Engineer: The target is a DUF2383 domain-containing protein from Cytophagales, possibly just one domain of it: MQDNRNQLTIDKLHELIQTNEDSVKGYSDAAEHLKDGELSTIFYRLSQQRALFREELKDCVRHLGGNDIENTKMSHTLTRLWMDFKSGLNGSDTVKIIDDCKKADVGAVQSYEEVIKSNPPEYIREIILNQLNLIKGTQTQLEEFKKNPN

The starting design is a 65-residue minibinder: MSKYKTFDEVSEAFRKLFRPYLRVLEARDESGGEPPTPEQQAVLDEMRAIMADFARLQDTGRRDQ

The predicted pose of the binder on its target:
Amino acid sequence: MQDNRNQLTIDKLHELIQTNEDSVKGYSDAAEHLKDGELSTIFYRLSQQRALFREELKDCVRHLGGNDIENTKMSHTLTRLWMDFKSGLNGSDTVKIIDDCKKADVGAVQSYEEVIKSNPPEYIREIILNQLNLIKGTQTQLEEFKKNPN
Amino acid sequence: MSKYKTFDEVSEAFRKLFRPYLRVLEARDESGGEPPTPEQQAVLDEMRAIMADFARLQDTGRRDQ
């Protein structure tokens, strides 16, 4: 048992749990703003994906012996990006909404990469890499939609 | 080859498999490189299929022509 390493890993996982909670809300808000259509469906599915990631990370925390209830430490940069996005939804066209979501999601990628660099236990690292790969796929998905919005 | 056709199907399969998958990964990490048991291999294969279907469904219909 590596109590100090487990606690560092748990703290990092809590940061990712918050990252995904912000993304769940951000993509849900974008989907609701758009009402209907293909982009709204894409954003709703992204919100659901991030909720799945959040629950997986909570399972990881419990597996390491930690408390999966949110901690007091939050990523101020990513939270601020999503708050700015939400405040700008009214008055944004589709292209701007896509670009703002991509910008906020780059923050999620960076958070995942930082956790990977902290060298968590290999089985946790594998789970985090799987999530990161799908999050990176969001950039391609949204860029493709922007090129062919109709 | 795609196993799951919709986001809801793959999401449900993923939710059901994740805790077994986590336990298999931990056991593999502790084993020091022994081959997976048939039961472990089935879990690993299924998660690989699930992740491939997630990526495919995410990429559907909008790739460059």

How does it sit?

Analyst: The structures are modeled, and every verdict on binding is a prediction drawn from them, with nothing measured. Along the binder's first helix, F7 rests against target R45, Q48 and Q49, while F14 and F18 meet target E56. Farther on, binder L22, L25, E26 and D29 gather around target Y123. The second helix sets M51 and F54 against target L134, and a trailing loop reaches target F145.

Engineer: What does D to R at position 59 do, in the binder's second helix?

Analyst: It ranks better and is carried forward. Neither side chain touches the target steadily, though binder R62 gains contact with target E38. Any benefit is probably indirect.

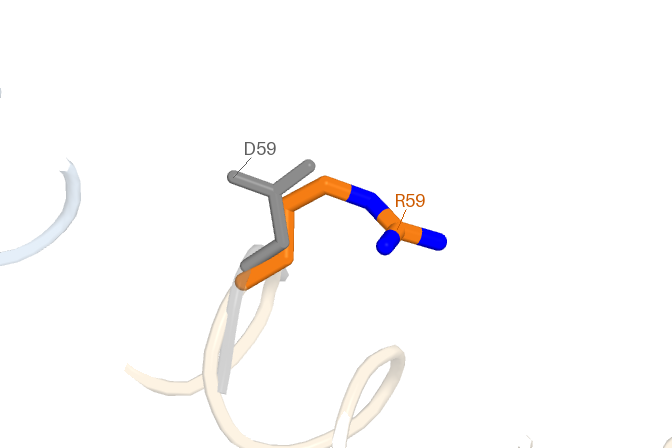
D to R at position 59, old side chain gray and new orange, with no target residue (blue in close-ups) near enough to draw. Throughout, dashed lines are the polar contacts of just the one model drawn; the text counts only contacts that most of the models share.

Engineer: And F to S at position 7?

Analyst: That candidate ranks far worse than the best design so far. The phenyl ring lies against target R45, Q48 and Q49, and with serine no reliable bound arrangement emerges. Serine is probably too small to cover that surface.

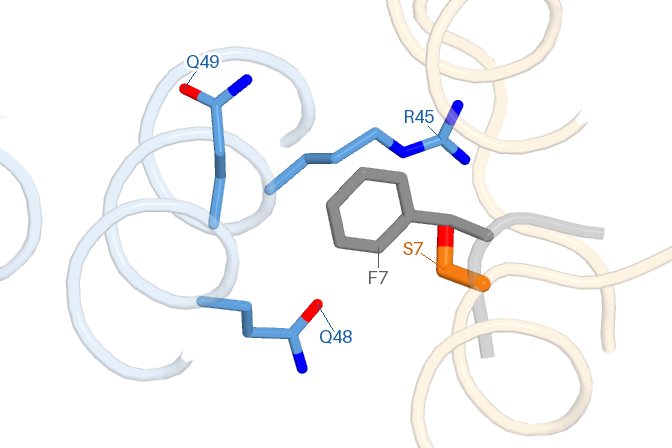
F to S at position 7, beside target R45, Q48 and Q49.

Engineer: What about Q to F at position 58, in the second helix?

Analyst: The predicted effect is negative. Glutamine hydrogen-bonds to target Q49, T138 and the backbone of L134. Phenylalanine reaches target L46, but that nonpolar contact apparently cannot repay the lost bonds.

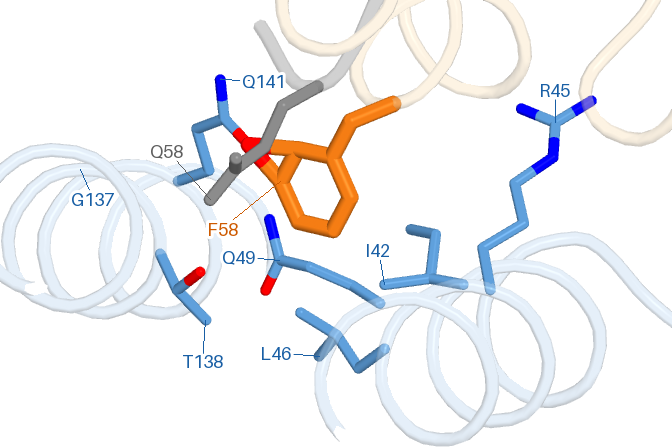
Q to F at position 58, near target L46, Q49, T138 and Q141.

Engineer: How does F to D at position 7 fare?

Analyst: It is expected to hurt badly, and the binder cannot be placed with confidence. Target R45 might seem a partner for aspartate, but a short, charged group likely cannot replace the ring's broad contact.

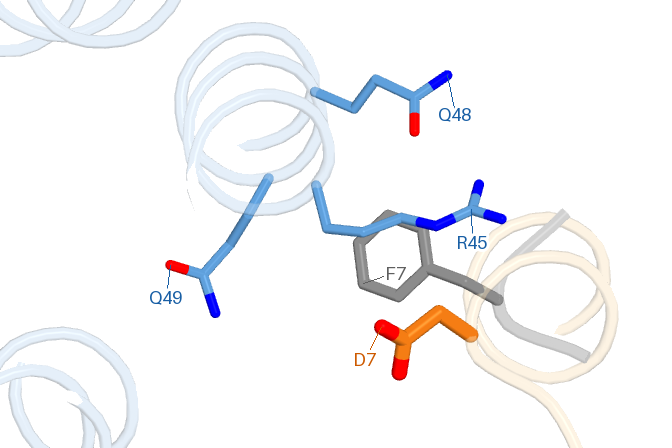
F to D at position 7, with target R45, Q48 and Q49.

Engineer: And Y to L at position 21, in the first helix?

Analyst: This swap is computed to be strongly unfavorable. Tyrosine hydrogen-bonds to target N130, while the leucine candidate has no dependable pose. Leucine lacks both the reach and the polar tip, and either could matter.

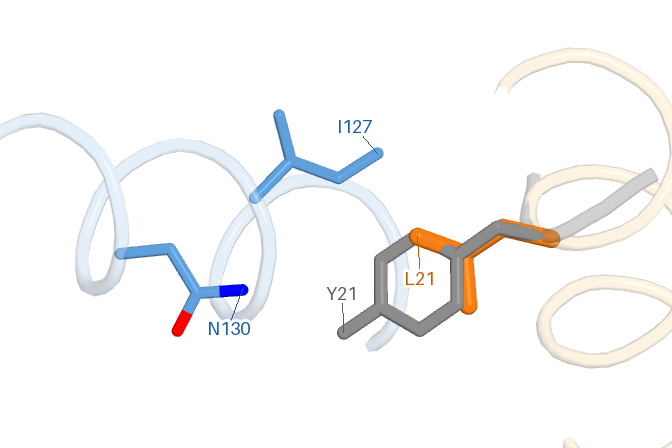
Y to L at position 21, laid onto the earlier pose beside target I127 and N130.

Engineer: What happens with F to Y at position 7?

Analyst: It ranks worse. Tyrosine keeps target R45 but loses Q48 and Q49, and binder F18 slips off target D59. The ring seems to preserve a pose, while the added hydroxyl may disturb its seating.

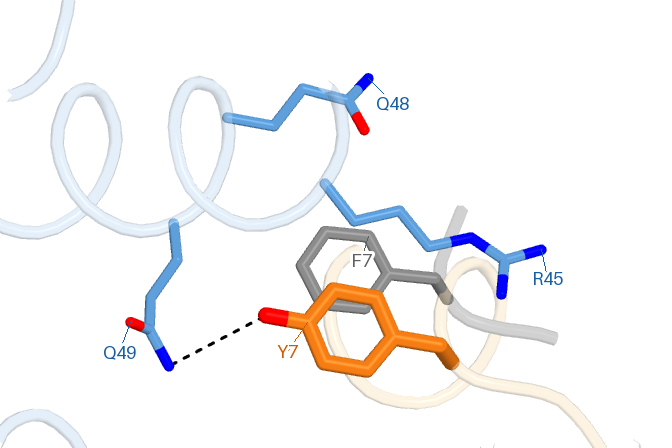
F to Y at position 7, alongside target R45, Q48 and Q49.

Engineer: How about L to E at position 22?

Analyst: The predicted effect is large and negative. Leucine nestles against target H63 and Y123, whereas glutamate leaves the placement uncertain. Burying a charge against those rings is probably costly.

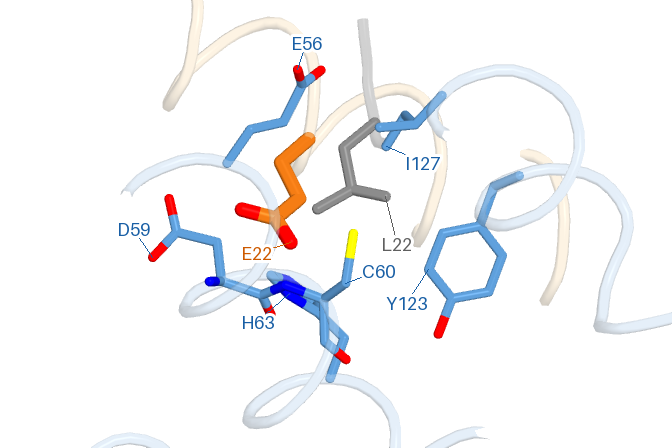
L to E at position 22, among target D59, C60, H63 and Y123.

Engineer: In the binder's loop, what does R to L at position 62 do?

Analyst: The ranking is essentially unchanged, so arginine stays. It forms a salt bridge with target E38 and contacts F145 and N148, while leucine settles on target I42 and Q141. One set of contacts may offset the other.

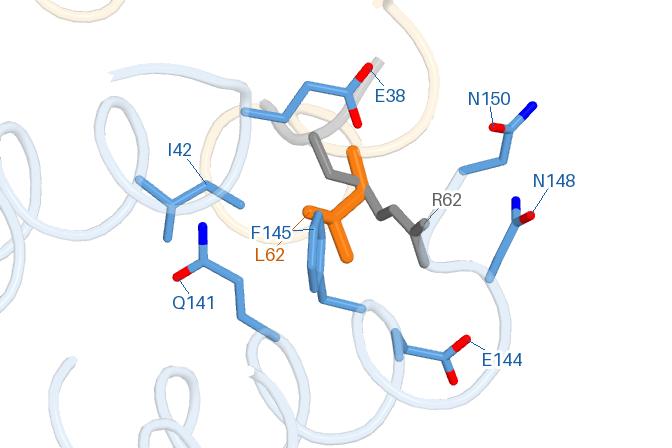
R to L at position 62, with target E38, I42, Q141, F145 and N148.

Engineer: And F to E at position 7?

Analyst: It ranks far worse, with no trustworthy pose. Glutamate is longer than aspartate, yet it too appears unable to stand in for a ring across target R45, Q48 and Q49.

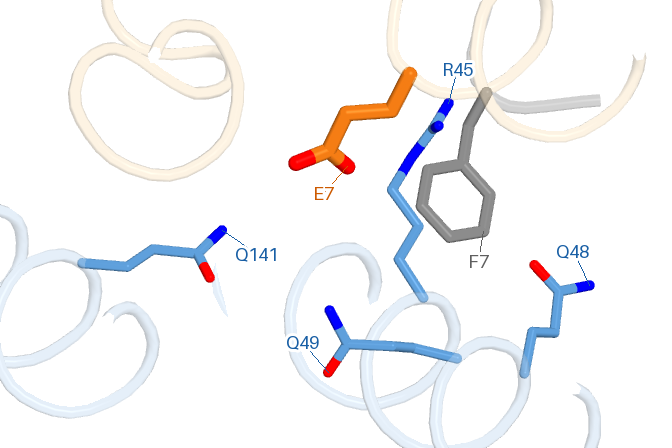
F to E at position 7, near target R45, Q48, Q49 and Q141.

Engineer: What about S to G at position 11?

Analyst: That is expected to hurt severely. Serine only grazes target L52, so contacts do not explain why the candidate lacks a reliable pose. Glycine's flexibility may destabilize the first helix.

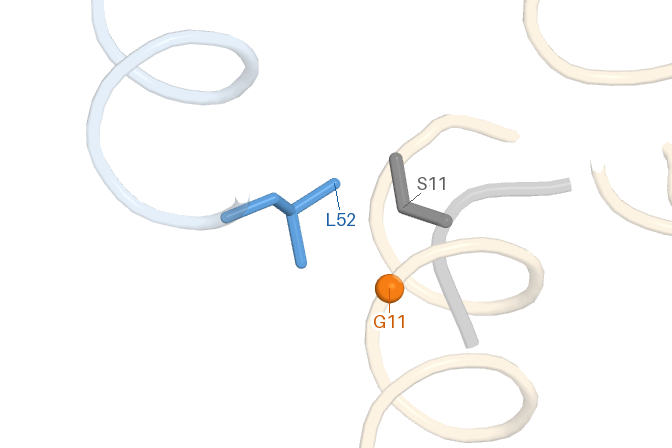
S to G at position 11, beside target L52.

Engineer: How does R to E at position 62 compare?

Analyst: It ranks about level and is not kept. Glutamate forms a salt bridge with target R45 in place of arginine's with target E38. The loop seems able to find a partner for either charge.

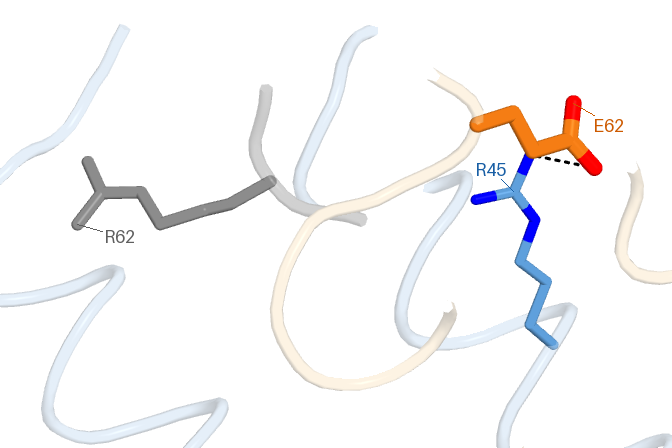
R to E at position 62, with the old binder laid onto the new pose near target R45.

Engineer: And F to M at position 14, in the first helix?

Analyst: It ranks far better and becomes the best design so far. Both side chains touch target L52 and E56, but binder F18 now also reaches target C60. Flexible methionine may let the helix seat more snugly than a rigid ring allows.

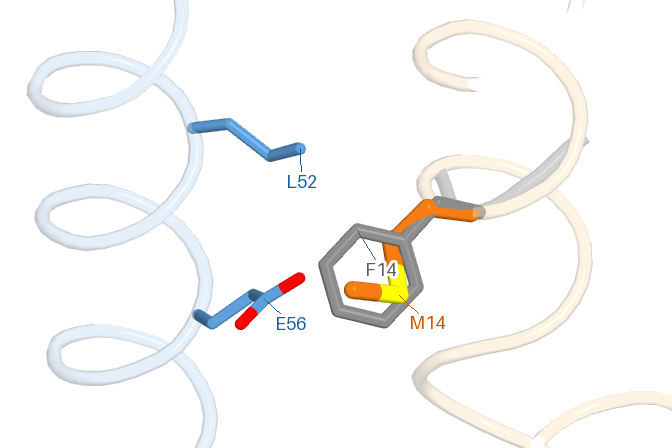
F to M at position 14, against target L52 and E56.

Engineer: What does L to Y at position 22 do?

Analyst: It is computed to be highly unfavorable. Leucine fits among target C60, H63 and Y123, and tyrosine yields no convincing placement. Taken with the glutamate result, this suggests a site suited to a compact nonpolar group.

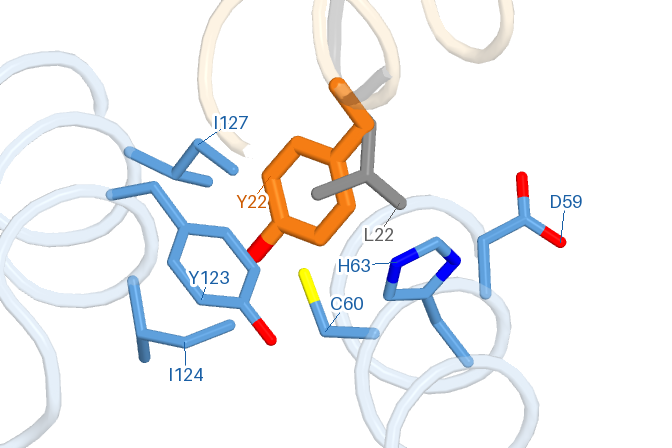
L to Y at position 22, laid onto the earlier pose among target C60, H63 and Y123.

Engineer: A helical turn along, what about E to A at position 26?

Analyst: The predicted effect is positive, and alanine is kept. It gives up a hydrogen bond to target H63 but still touches H63 and Y123. Elsewhere, binder R28 gains a salt bridge with target E126 and binder F54 reaches target Q49, while binder F7 and M51 lose target Q49 and L134, respectively. Shedding a negative charge near an acidic part of the target may outweigh those losses.

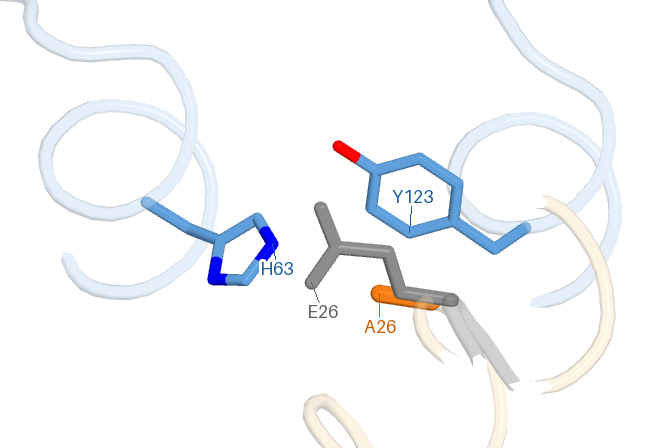
E to A at position 26, next to target H63 and Y123.

Engineer: And R to D at position 63, in the loop?

Analyst: This swap is expected to help and is carried forward. Arginine leans on target T41, whereas aspartate forms a salt bridge with target R45. Pairing opposite charges plausibly accounts for the gain.

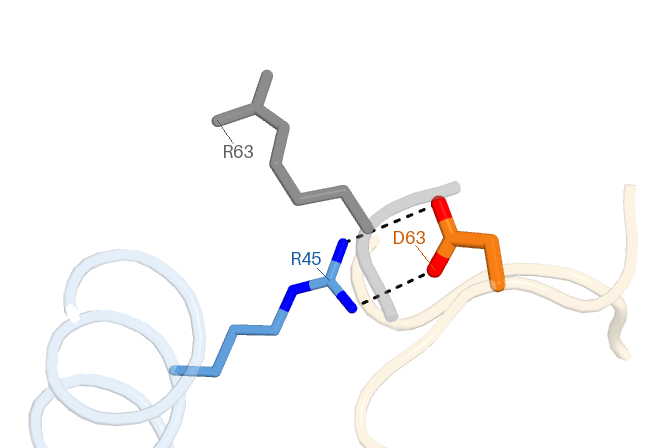
R to D at position 63, with the old binder laid onto the new pose beside target R45.

Engineer: What happens now with M to F at position 14?

Analyst: It ranks worse, so methionine stays. Here methionine touches target L52, while phenylalanine touches E56 instead. Binder F18 also loses target C60, and binder F54 loses target Q49, supporting the idea that this position affects how other residues seat.

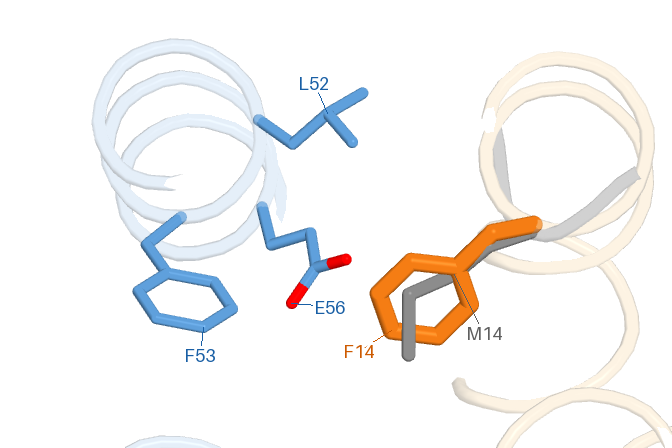
M to F at position 14, near target L52, F53 and E56.

Engineer: How about A to R at position 26?

Analyst: The predicted effect is neutral, and alanine remains. Arginine keeps contact with target Y123 and hydrogen-bonds to the backbone of H63, while binder F18 loses target C60. Since a long side chain is tolerated, glutamate's drawback is more likely charge than size.

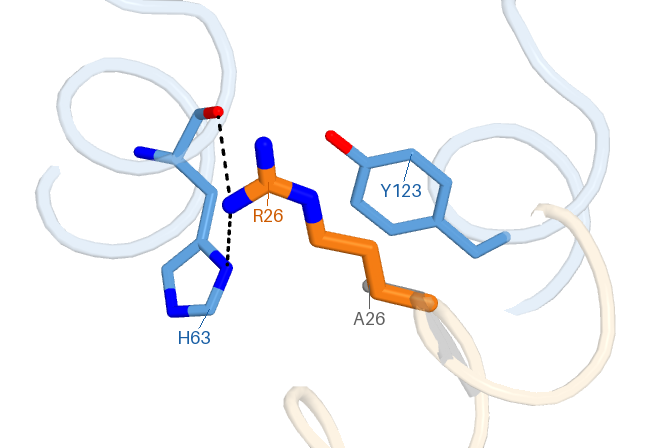
A to R at position 26, with target H63 and Y123.

Engineer: And Y to R at position 21?

Analyst: That is computed to be unfavorable. Tyrosine's hydrogen bonds to target E126 and N130 give way to a salt bridge with target E56. Binder M14 loses target L52, and binder Q58 trades its bonds to target Q49 and L134 for contact with R45 and L46. Unlike leucine, arginine finds a polar partner, but it seems to pull the binder out of register.

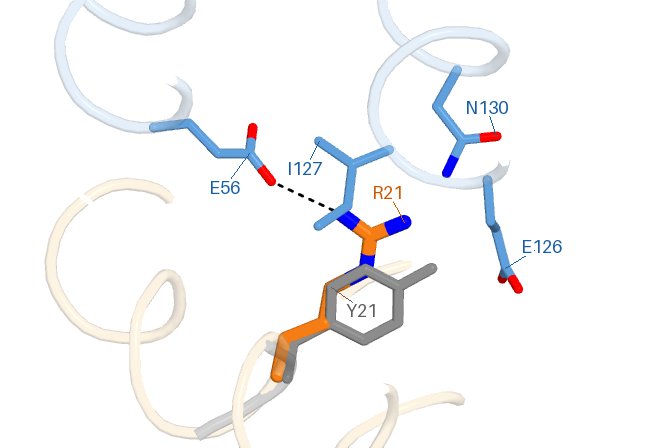
Y to R at position 21, among target E56, E126, I127 and N130.

Engineer: What does D to E at position 29 do, in the first helix?

Analyst: It ranks about the same, and aspartate is retained. Both acids lie against target E122 and Y123 and hydrogen-bond to their backbones, so the extra length seems to add little. Binder R28 loses its salt bridge with target E126 at no evident cost.

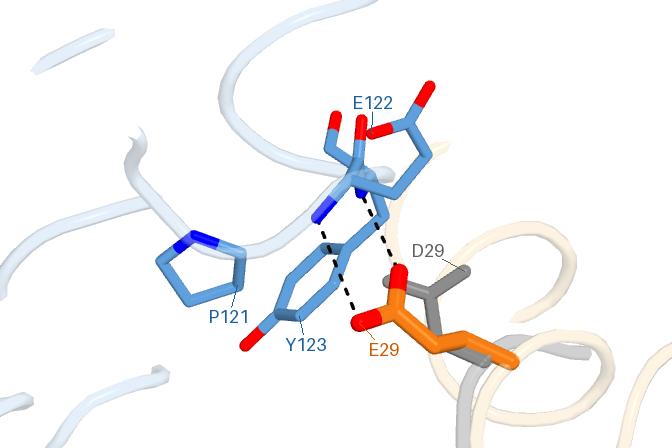
D to E at position 29, beside target P121, E122 and Y123.

Engineer: Which design comes out best overall?

Analyst: The one combining D to R at position 59, F to M at position 14, E to A at position 26 and R to D at position 63. It ranks far better than the start, and its interface is predicted with confidence.

Its sequence is: MSKYKTFDEVSEAMRKLFRPYLRVLAARDESGGEPPTPEQQAVLDEMRAIMADFARLQRTGRDDQ

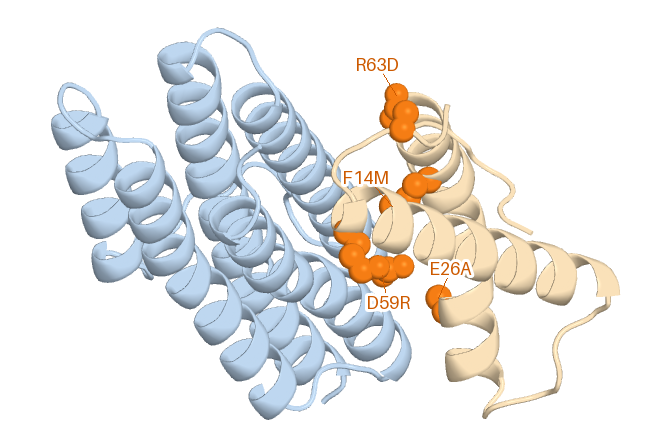
The whole final complex, target pale blue and binder pale orange, with side chains that differ from the start as orange spheres.

Engineer: So what does this target want from a binder?

Analyst: The predictions favor a first helix with well-fitted nonpolar side chains: phenylalanine at position 7 against target R45 and Q48, methionine at 14 against target L52, and leucine at 22 among target C60, H63 and Y123. Binder F18, L25 and F54 extend that surface, though no swap tests them. Among polar contacts, the predictions favor binder Y21 bonding to target E126 and N130, binder Q58 bonding to target Q49 and T138, and an acid at position 63 facing target R45.

Binder position 26 does better with alanine than glutamate and accepts arginine, while 59 prefers arginine to aspartate without a steady contact. Position 29 takes either acid, and 62 tolerates varied chemistry. The swaps expected to hurt most, and so the ones to avoid, put serine or an acid at 7, glycine at 11, leucine at 21, or an acid or bulky ring at 22.